User: What surface does this nanobody cover on its target, a DUF167 domain-containing protein from unclassified Elusimicrobiota?

Target: MPERLVRLKVHPGSSSDRLERRGPDHYEAWVRAPALQGRANEAVLRLLRRDEAFAGKRLRLIKGALSPSKIVSVL

Starting nanobody: QVQLQESGGGLVQPGGSLRLSCAASGFISGIYPMSWVRQAPGEGREWVSSILVDSGSTYYDDSVKGRFTIARDNVKNTLYLLMDSLKSDDTAVYYCTTFVWNEDRDEFEDVWGQGTQVTVSS

In silico complex, binder last:
């Protein structure tokens, strides 16, 4: 139930979708989606949801909507 | 500006216990994880444990699970690491770390303390 905050570094426009764990609260993500109108943001959240660490959890972007650096809340 | 200061390290025999403290100053309202990270001589940094400040949820590396306990005093803004059943492999400099969000740069910033030495003698 309590909110968990995770920091994220995003690389949009990549050749593939990939997620790397840098620590329990730190991830790096590569997404094919471009950095346009939140497309990369949507793709990143989708990529996180597929990872076992975030399966079944609600994710919200709370900081860095226009930045490659982001904070995501995990409920 | 957030500053972190660790204390409580020392020399201890195998099987012994220590309590590390990390005093945070200037860190008032950021609801960000706080963590312990360790570095043994000639090794890379190894994450040990984290606590979510607002929820109190705790996380541990498998190598310390069941032996170490992370806790936070919200009033004193102090992070603790209780280390029991210490082994020689636990010998390292232990760092307290967190991150904050810089609104002007739209970027997170790492904050590290200076570290405290834990030595488990064989």
């Amino acid at each position: 139930m309590p909110e968990r905050l995770v920091r994220l570094k995003v690389h949009p426009g990549s050749s593939s979708d990939r997620l790397e764990r840098r620590g329990p609260d730190h991830y790096e993500a590569w997404v094919r989606a471009p950095a346009l109108q939140g497309r990369a943001n949507e793709a990143v959240l989708r990529l996180l949801r597929r990872d076992e660490a975030f399966a079944g959890k609600r994710l919200r972007l709370i900081k860095g909507a226009l930045s490659p650096s982001k904070i995501v809340s995990v409920l | 500006q957030v500053q972190l200061q660790e204390s409580g390290g020392g020399l201890v025999q195998p099987g012994g216990s220590l309590r590390l403290s990390c005093a945070a100053s200037g860190f008032i309202s950021g609801i960000y994880p706080m963590s312990w990270v360790r570095q043994a001589p000639g090794e890379g940094r190894e994450w040990v444990s984290s606590i979510l400040v607002d929820s109190g949820s705790t996380y541990y590396d498998d190598s310390v699970k069941g032996r170490f306990t992370i806790a936070r005093d919200n009033v004193k803004n102090t992070l603790y690491l209780l280390m029991d059943s210490l082994k020689s492999d636990d010998t390292a400099v232990y760092y307290c770390t967190t991150f904050v969000w810089n609104e002007d740069r739209d970027e997170f910033e790492d904050v590290w303390g200076q570290g405290t030495q834990v030595t488990v003698s064989s």

Model: It covers strands and adjoining loops around target residues 2–9, 24–26 and 62–71, where hydrophobic Leu5 and Ile71 lie among charged Glu3, Arg7, Asp25 and Lys63. Numbering is sequential along each chain, not an antibody scheme. All structures and mutation effects are inferred from computed models of the interface, not measured.

User: What does Pro33→Leu in CDR1 do?

Model: Predicted affinity is essentially unchanged. Leucine rests against target Asp25 as proline does, while CDR2 gains contacts with target Arg4 and Leu5 and leaves Pro2. The starting sequence remains the template, the best design so far, on which each trial builds.

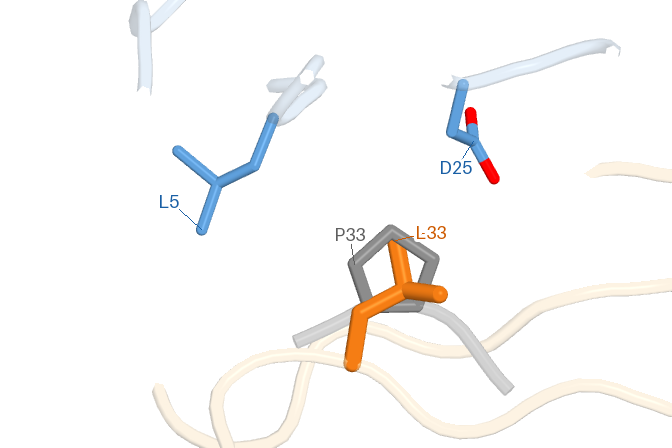
Pro33→Leu near target Leu5 and Asp25, with the old side chain gray, the new one orange and target residues blue. These views use one predicted model apiece and draw its polar contacts as dashes; the text follows the consensus of the predictions, so the two can differ.

User: And Phe99→Trp in CDR3?

Model: Predicted affinity increases. Tryptophan keeps phenylalanine's packing against target Arg7 and Ile71 and adds a hydrogen bond to Asp25. Its ring NH, a donor that phenylalanine lacks, plausibly suits this boundary between nonpolar and acidic surface. Trp99 joins the template.

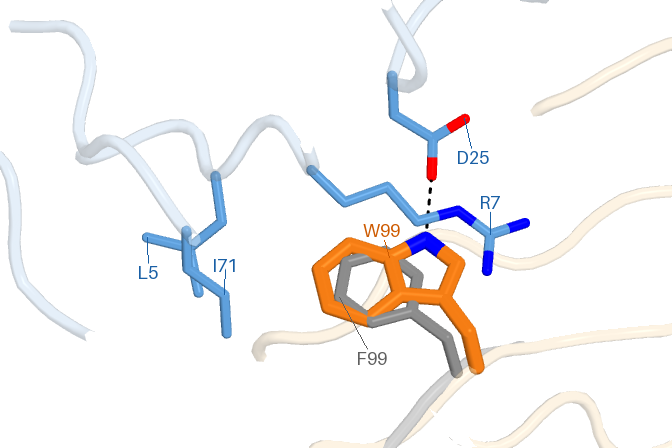
Phe99→Trp beside target Leu5, Arg7, Asp25 and Ile71.

User: How does Pro33→Tyr fare?

Model: It scores below the template, so proline stays. Either ring touches target Asp25, and binder Tyr32 replaces Ile31 against target Leu5. These small shifts do not explain the decline.

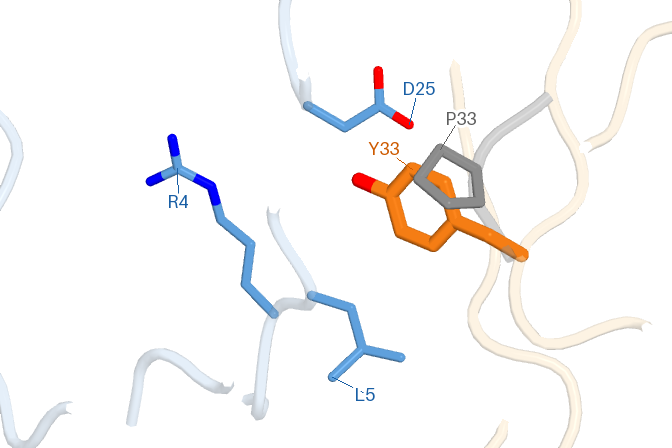
Pro33→Tyr near target Arg4, Leu5 and Asp25.

User: What about Phe108→Gln in CDR3?

Model: Predicted binding is weaker. Phe108 lies against target Arg7, Ser69, Lys70 and Ile71, whereas the glutamine variant cannot be placed reliably. A polar amide is probably a poor cover for isoleucine and the hydrocarbon stems of arginine and lysine.

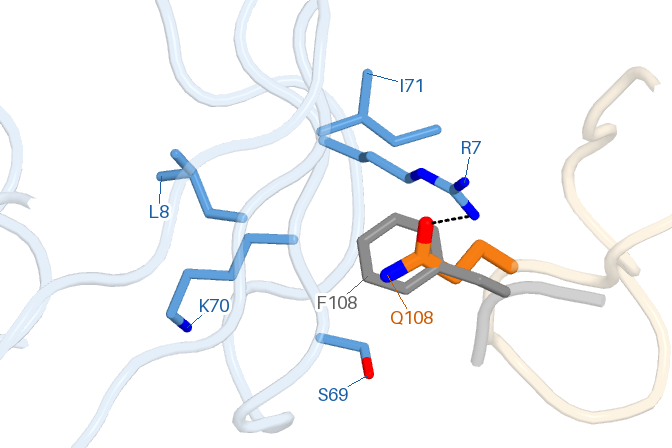
Phe108→Gln with target Arg7, Ser69, Lys70 and Ile71.

User: What happens with Asp54→Arg in CDR2?

Model: It scores level with the template and is not kept. Aspartate only grazes target Glu3, while arginine forms a salt bridge with it. The cost of taking both charges out of water may offset their attraction.

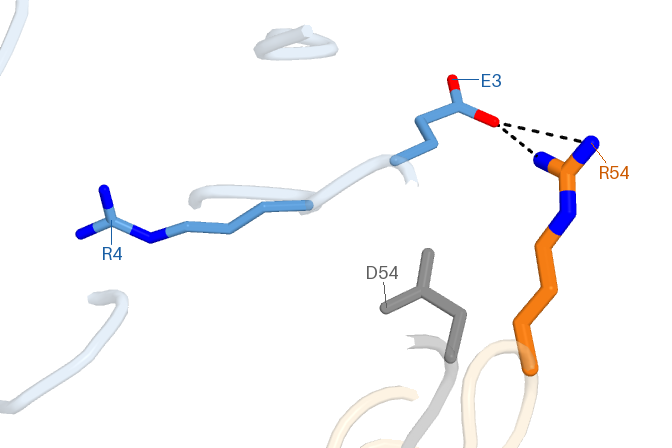
Asp54→Arg beside target Glu3 and Arg4.

User: And Trp101→Asn in CDR3?

Model: Predicted affinity decreases sharply. Trp101 spreads over target Lys63, Gly64, Ser69 and Ile71, and with asparagine the binding arrangement becomes uncertain. Glycine leaves the backbone accessible to a broad, flat ring, and a short amide probably cannot cover that area.

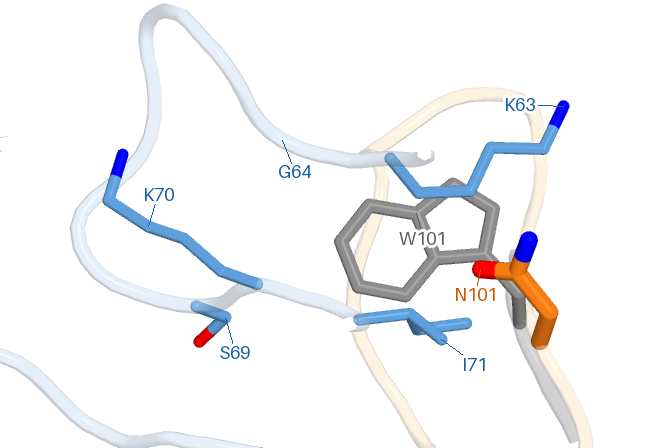
Trp101→Asn laid onto the template's pose, by target Lys63, Gly64, Ser69 and Ile71.

User: What does Trp101→Gln give?

Model: It underperforms heavily in silico, with no dependable model of the complex. Glutamine reaches a carbon farther than asparagine, but length apparently cannot replace the ring over target Gly64 and Ile71.

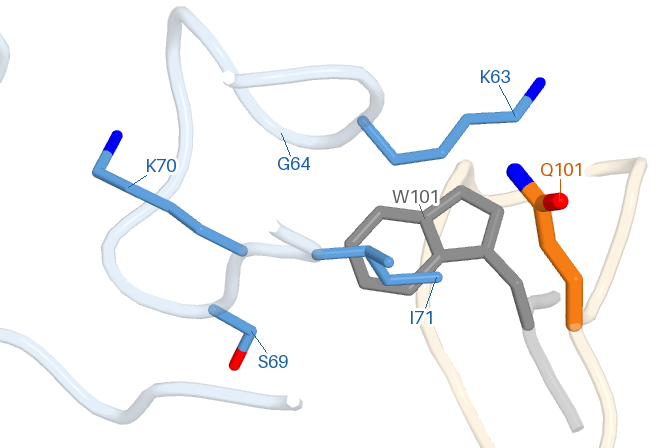
Trp101→Gln overlaid on the template's pose, near target Lys63, Gly64, Ser69 and Ile71.

User: How about Trp99→Gln?

Model: This is expected to reduce affinity greatly. Trp99 contacts target Arg7 and Ile71 and hydrogen-bonds to Asp25, while the variant's contacts are unresolved. Glutamine can also donate a hydrogen bond, which suggests that a donor is insufficient without the aromatic surface.

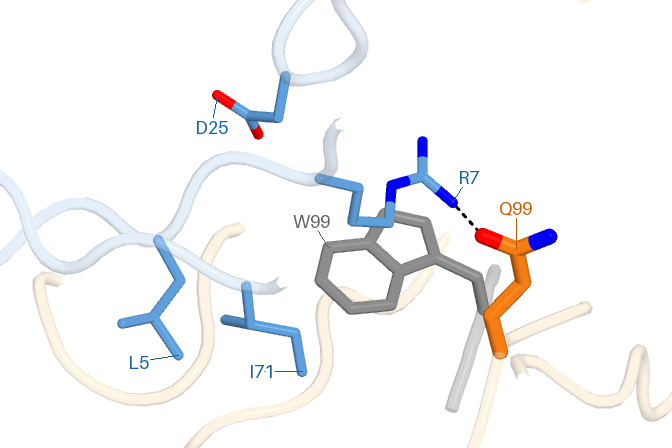
Trp99→Gln among target Leu5, Arg7, Asp25 and Ile71.

User: What if Pro33→Leu and Phe108→Trp come together?

Model: The pair outperforms the template in silico, and both are carried forward. Leu33 gives up proline's contact with target Asp25 and finds no lasting partner. Trp108 keeps target Arg7, Ser69 and Lys70, trades Ile71 for His26, and hydrogen-bonds to the Leu8 backbone.

Elsewhere, binder Tyr32 gains target Leu5 and Lys63, while binder Trp99 loses target Ile71 and its hydrogen bond to Asp25, so that bond seems dispensable. Leu33 is neutral in the starting design, which points toward Trp108, but this trial does not separate their effects.

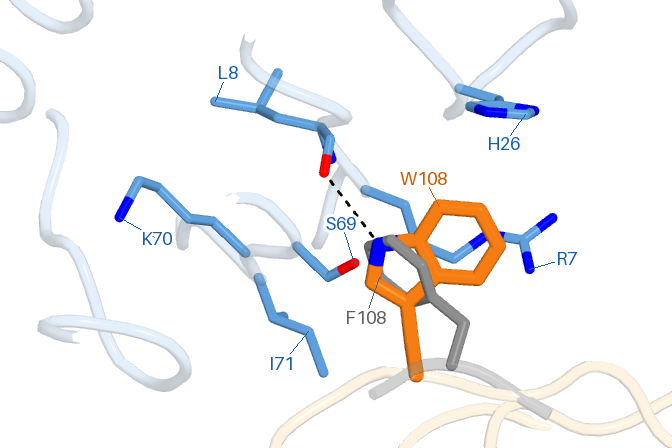
Phe108→Trp with target Arg7, Leu8, His26, Ser69 and Lys70.

User: What follows from Trp108→Glu?

Model: Predicted binding is much weaker, and no trustworthy pose emerges. Target Arg7 and Lys70 might seem to invite an acid, but glutamate lacks both tryptophan's packing surface and its donor for the target Leu8 backbone. As with glutamine, the site appears to prefer something nonpolar.

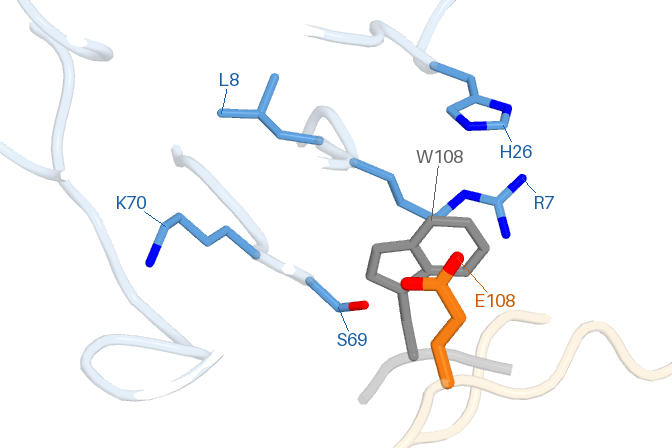
Trp108→Glu placed on the template's pose, beside target Arg7, Leu8, His26 and Lys70.

User: And Tyr32→Ala in CDR1 with Trp99→Phe?

Model: Together they score far below the template. Tyr32 covers target Leu5, Ile62, Lys63 and Ile71, and Trp99 now covers target Leu5, Val6, Arg7 and Asp25. Shrinking both leaves the nanobody's placement uncertain, probably through lost packing, though this trial alone cannot divide the blame.

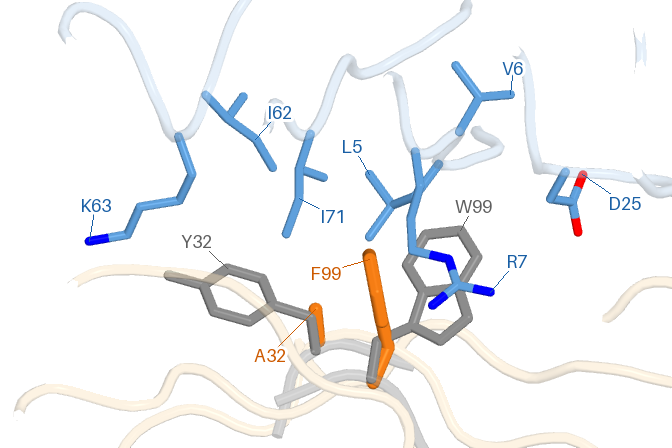
Tyr32→Ala and Trp99→Phe laid onto the template's pose, with target Leu5, Arg7, Asp25, Lys63 and Ile71.

User: What does Trp99→Phe do alone?

Model: Predicted affinity decreases. Phenylalanine keeps target Arg7 and picks up Ile71, but loses Leu5, Val6 and Asp25, so the larger ring seems to span this site better. The decline is milder than with Tyr32→Ala added, implying that binder Tyr32 contributes too.

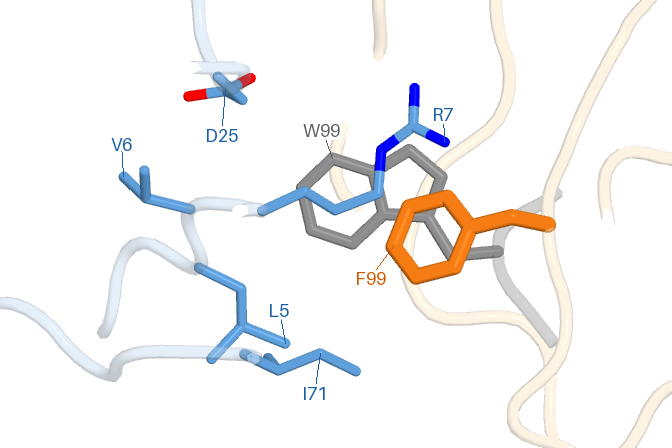
Trp99→Phe near target Leu5, Val6, Arg7, Asp25 and Ile71.

User: How does Trp101→Ser compare?

Model: It underperforms by a wide margin in silico and yields no reliable pose. Serine is presumably too small to replace tryptophan across target Lys63, Gly64 and Ser69 through Ile71, in line with the other polar replacements here.

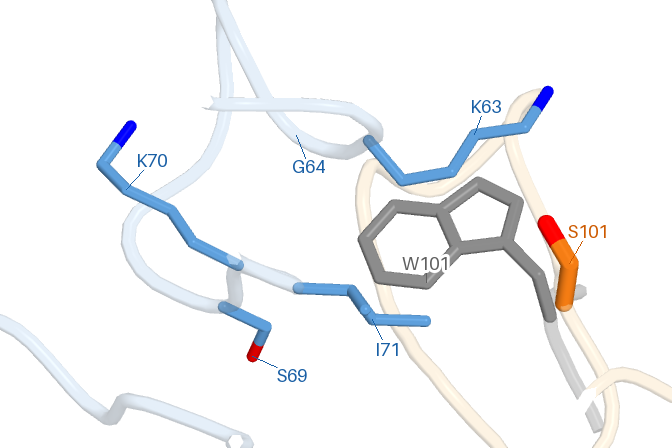
Trp101→Ser set on the template's pose, by target Lys63, Gly64, Ser69 and Ile71.

User: And Trp108→Val?

Model: Predicted affinity increases greatly, and Val108 enters the template. Valine gives up target His26, Lys70 and the bond to Leu8, but packs against Arg7 and Ile71 and makes a backbone hydrogen bond to Ser69. Binder Leu33, Trp99 and Trp101 gain target Leu5, His26 and Ser67, respectively, although binder Tyr32 and Trp47 leave target Leu5 and Pro24.

Valine is compact, nonpolar and favors an extended backbone, which may let CDR3 settle closer to the target strand.

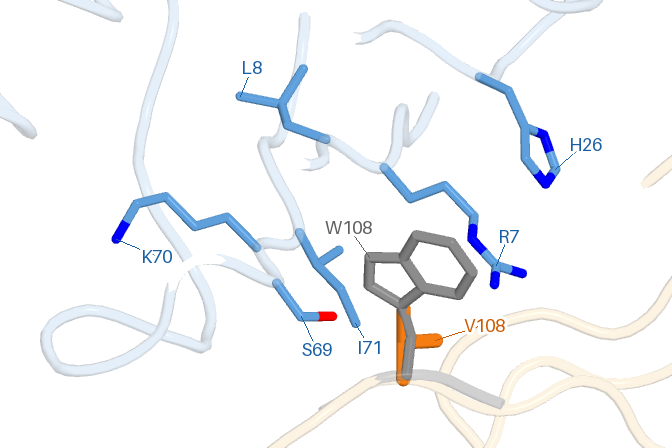
Trp108→Val with target Arg7, His26, Ser69 and Ile71.

User: What about Trp99→Glu?

Model: This mutation is expected to reduce affinity severely. Trp99 now spans target Leu5, Val6, Arg7, Asp25 and His26, and the variant has no well-defined placement. Glutamate could in principle pair with target Arg7, but it sacrifices the ring and may repel Asp25.

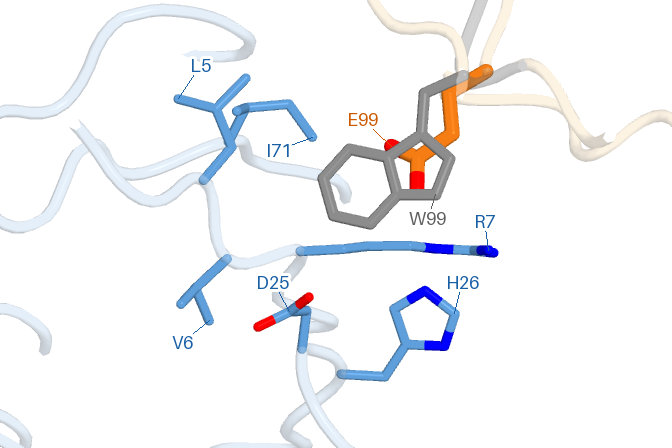
Trp99→Glu among target Leu5, Val6, Arg7, Asp25 and His26.

User: What is the effect of Leu52→Tyr in CDR2?

Model: Predicted binding is far weaker. Leucine fits against target Glu3, Arg4 and Leu5. Tyrosine loses Glu3 but hydrogen-bonds to target Asp25 and the Leu5 backbone. Meanwhile, binder Leu33 leaves target Leu5, and target Glu3 loses its hydrogen bond from binder Ser55 and its packing with binder Ser57, ending up near the binder's like-charged Asp54. The bulkier ring seems to disturb its neighbors more than its new bonds repay.

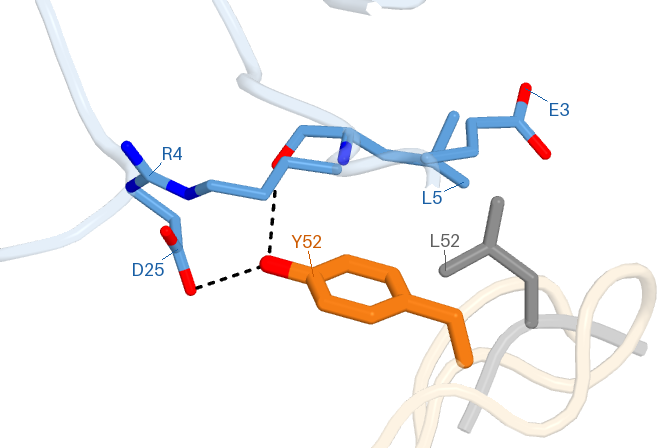
Leu52→Tyr beside target Glu3, Arg4, Leu5 and Asp25.

User: How do Leu33→Phe and Val108→Phe fare together?

Model: They score far below the template. Residue 33 shifts from target Leu5 to Asp25. Phe108 touches target Arg7 and Ser69 through Ile71 but lacks valine's backbone hydrogen bond, and binder Ser55 and Ser57 lose their bonds to target Glu3. Added bulk may displace the loops, but neither mutation is isolated here.

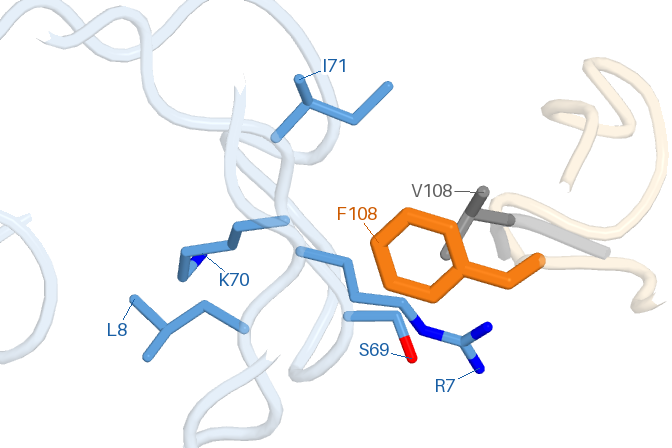
Val108→Phe near target Arg7, Ser69, Lys70 and Ile71.

User: And Asp110→Glu in CDR3?

Model: Predicted affinity holds about steady, so Asp110 stays. Either acid forms a salt bridge with target Arg7, suggesting that the extra length is tolerated, although binder Trp99 loses touch with target His26.

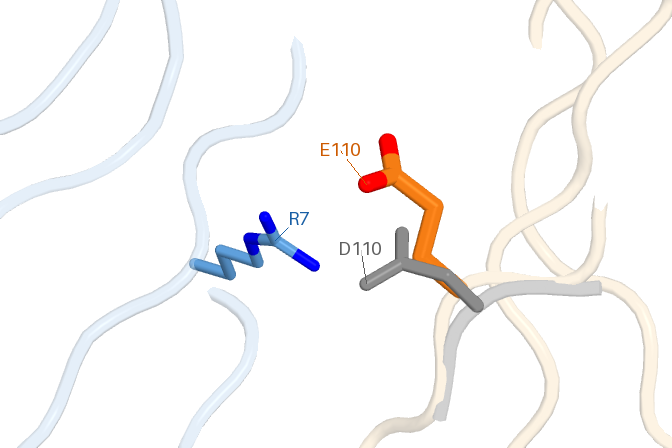
Asp110→Glu beside target Arg7.

User: What does Ser57→His in CDR2 do?

Model: It underperforms in silico. Histidine preserves serine's packing against target Glu3 and the hydrogen bond to its backbone, and also reaches Pro2, while binder Trp101 loses target Ser67. The contacts offer no clear reason for the decline.

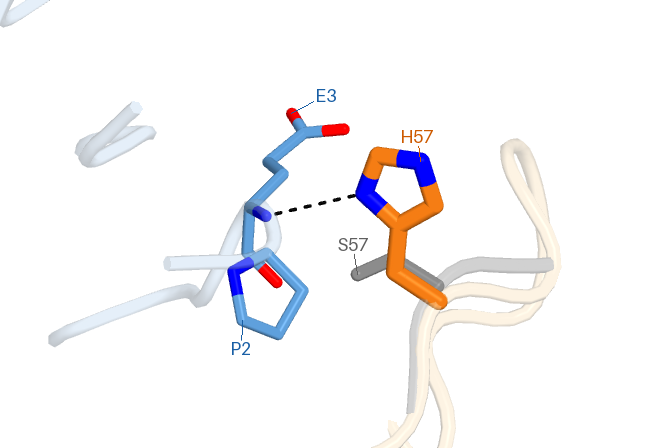
Ser57→His with target Pro2 and Glu3.

User: Which design is best overall?

Model: The template carrying Pro33→Leu, Phe99→Trp and Phe108→Val. Its predicted binding is much stronger than the starting nanobody's, and its interface is modelled with confidence.

Final nanobody: QVQLQESGGGLVQPGGSLRLSCAASGFISGIYLMSWVRQAPGEGREWVSSILVDSGSTYYDDSVKGRFTIARDNVKNTLYLLMDSLKSDDTAVYYCTTWVWNEDRDEVEDVWGQGTQVTVSS

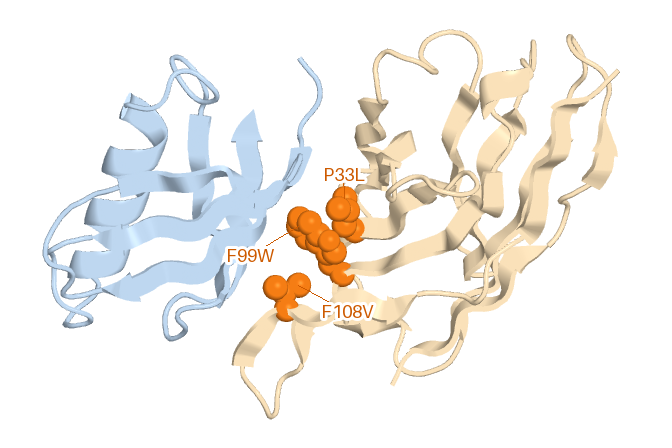
The final complex, with the target pale blue, the binder pale orange and side chains that differ from the start as orange spheres.

User: What does this target want from a binder?

Model: The predictions favor large aromatics and a compact hydrophobic residue in CDR3: Trp99 across target Leu5 to Arg7, Asp25 and His26; Trp101 over target Lys63, Gly64 and Ile71; and Val108 against target Arg7 and Ile71, with a backbone bond to Ser69. Around them, they favor the ring of binder Tyr32 and leucine rather than an aromatic at binder position 52, and probably at 33.

On the polar side, small binder Ser57 is preferred to histidine beside target Glu3, and either acid at binder position 110 pairs with target Arg7. Binder Glu103 and Asp106 also engage target Lys63 and Ser67, though no trial tests them.

The models argue against replacing binder residue 99, 101 or 108 with a polar side chain, including acids at 99 and 108 despite the nearby positive charge. They also show that an added salt bridge or hydrogen bond need not raise predicted affinity, especially when neighboring contacts are lost.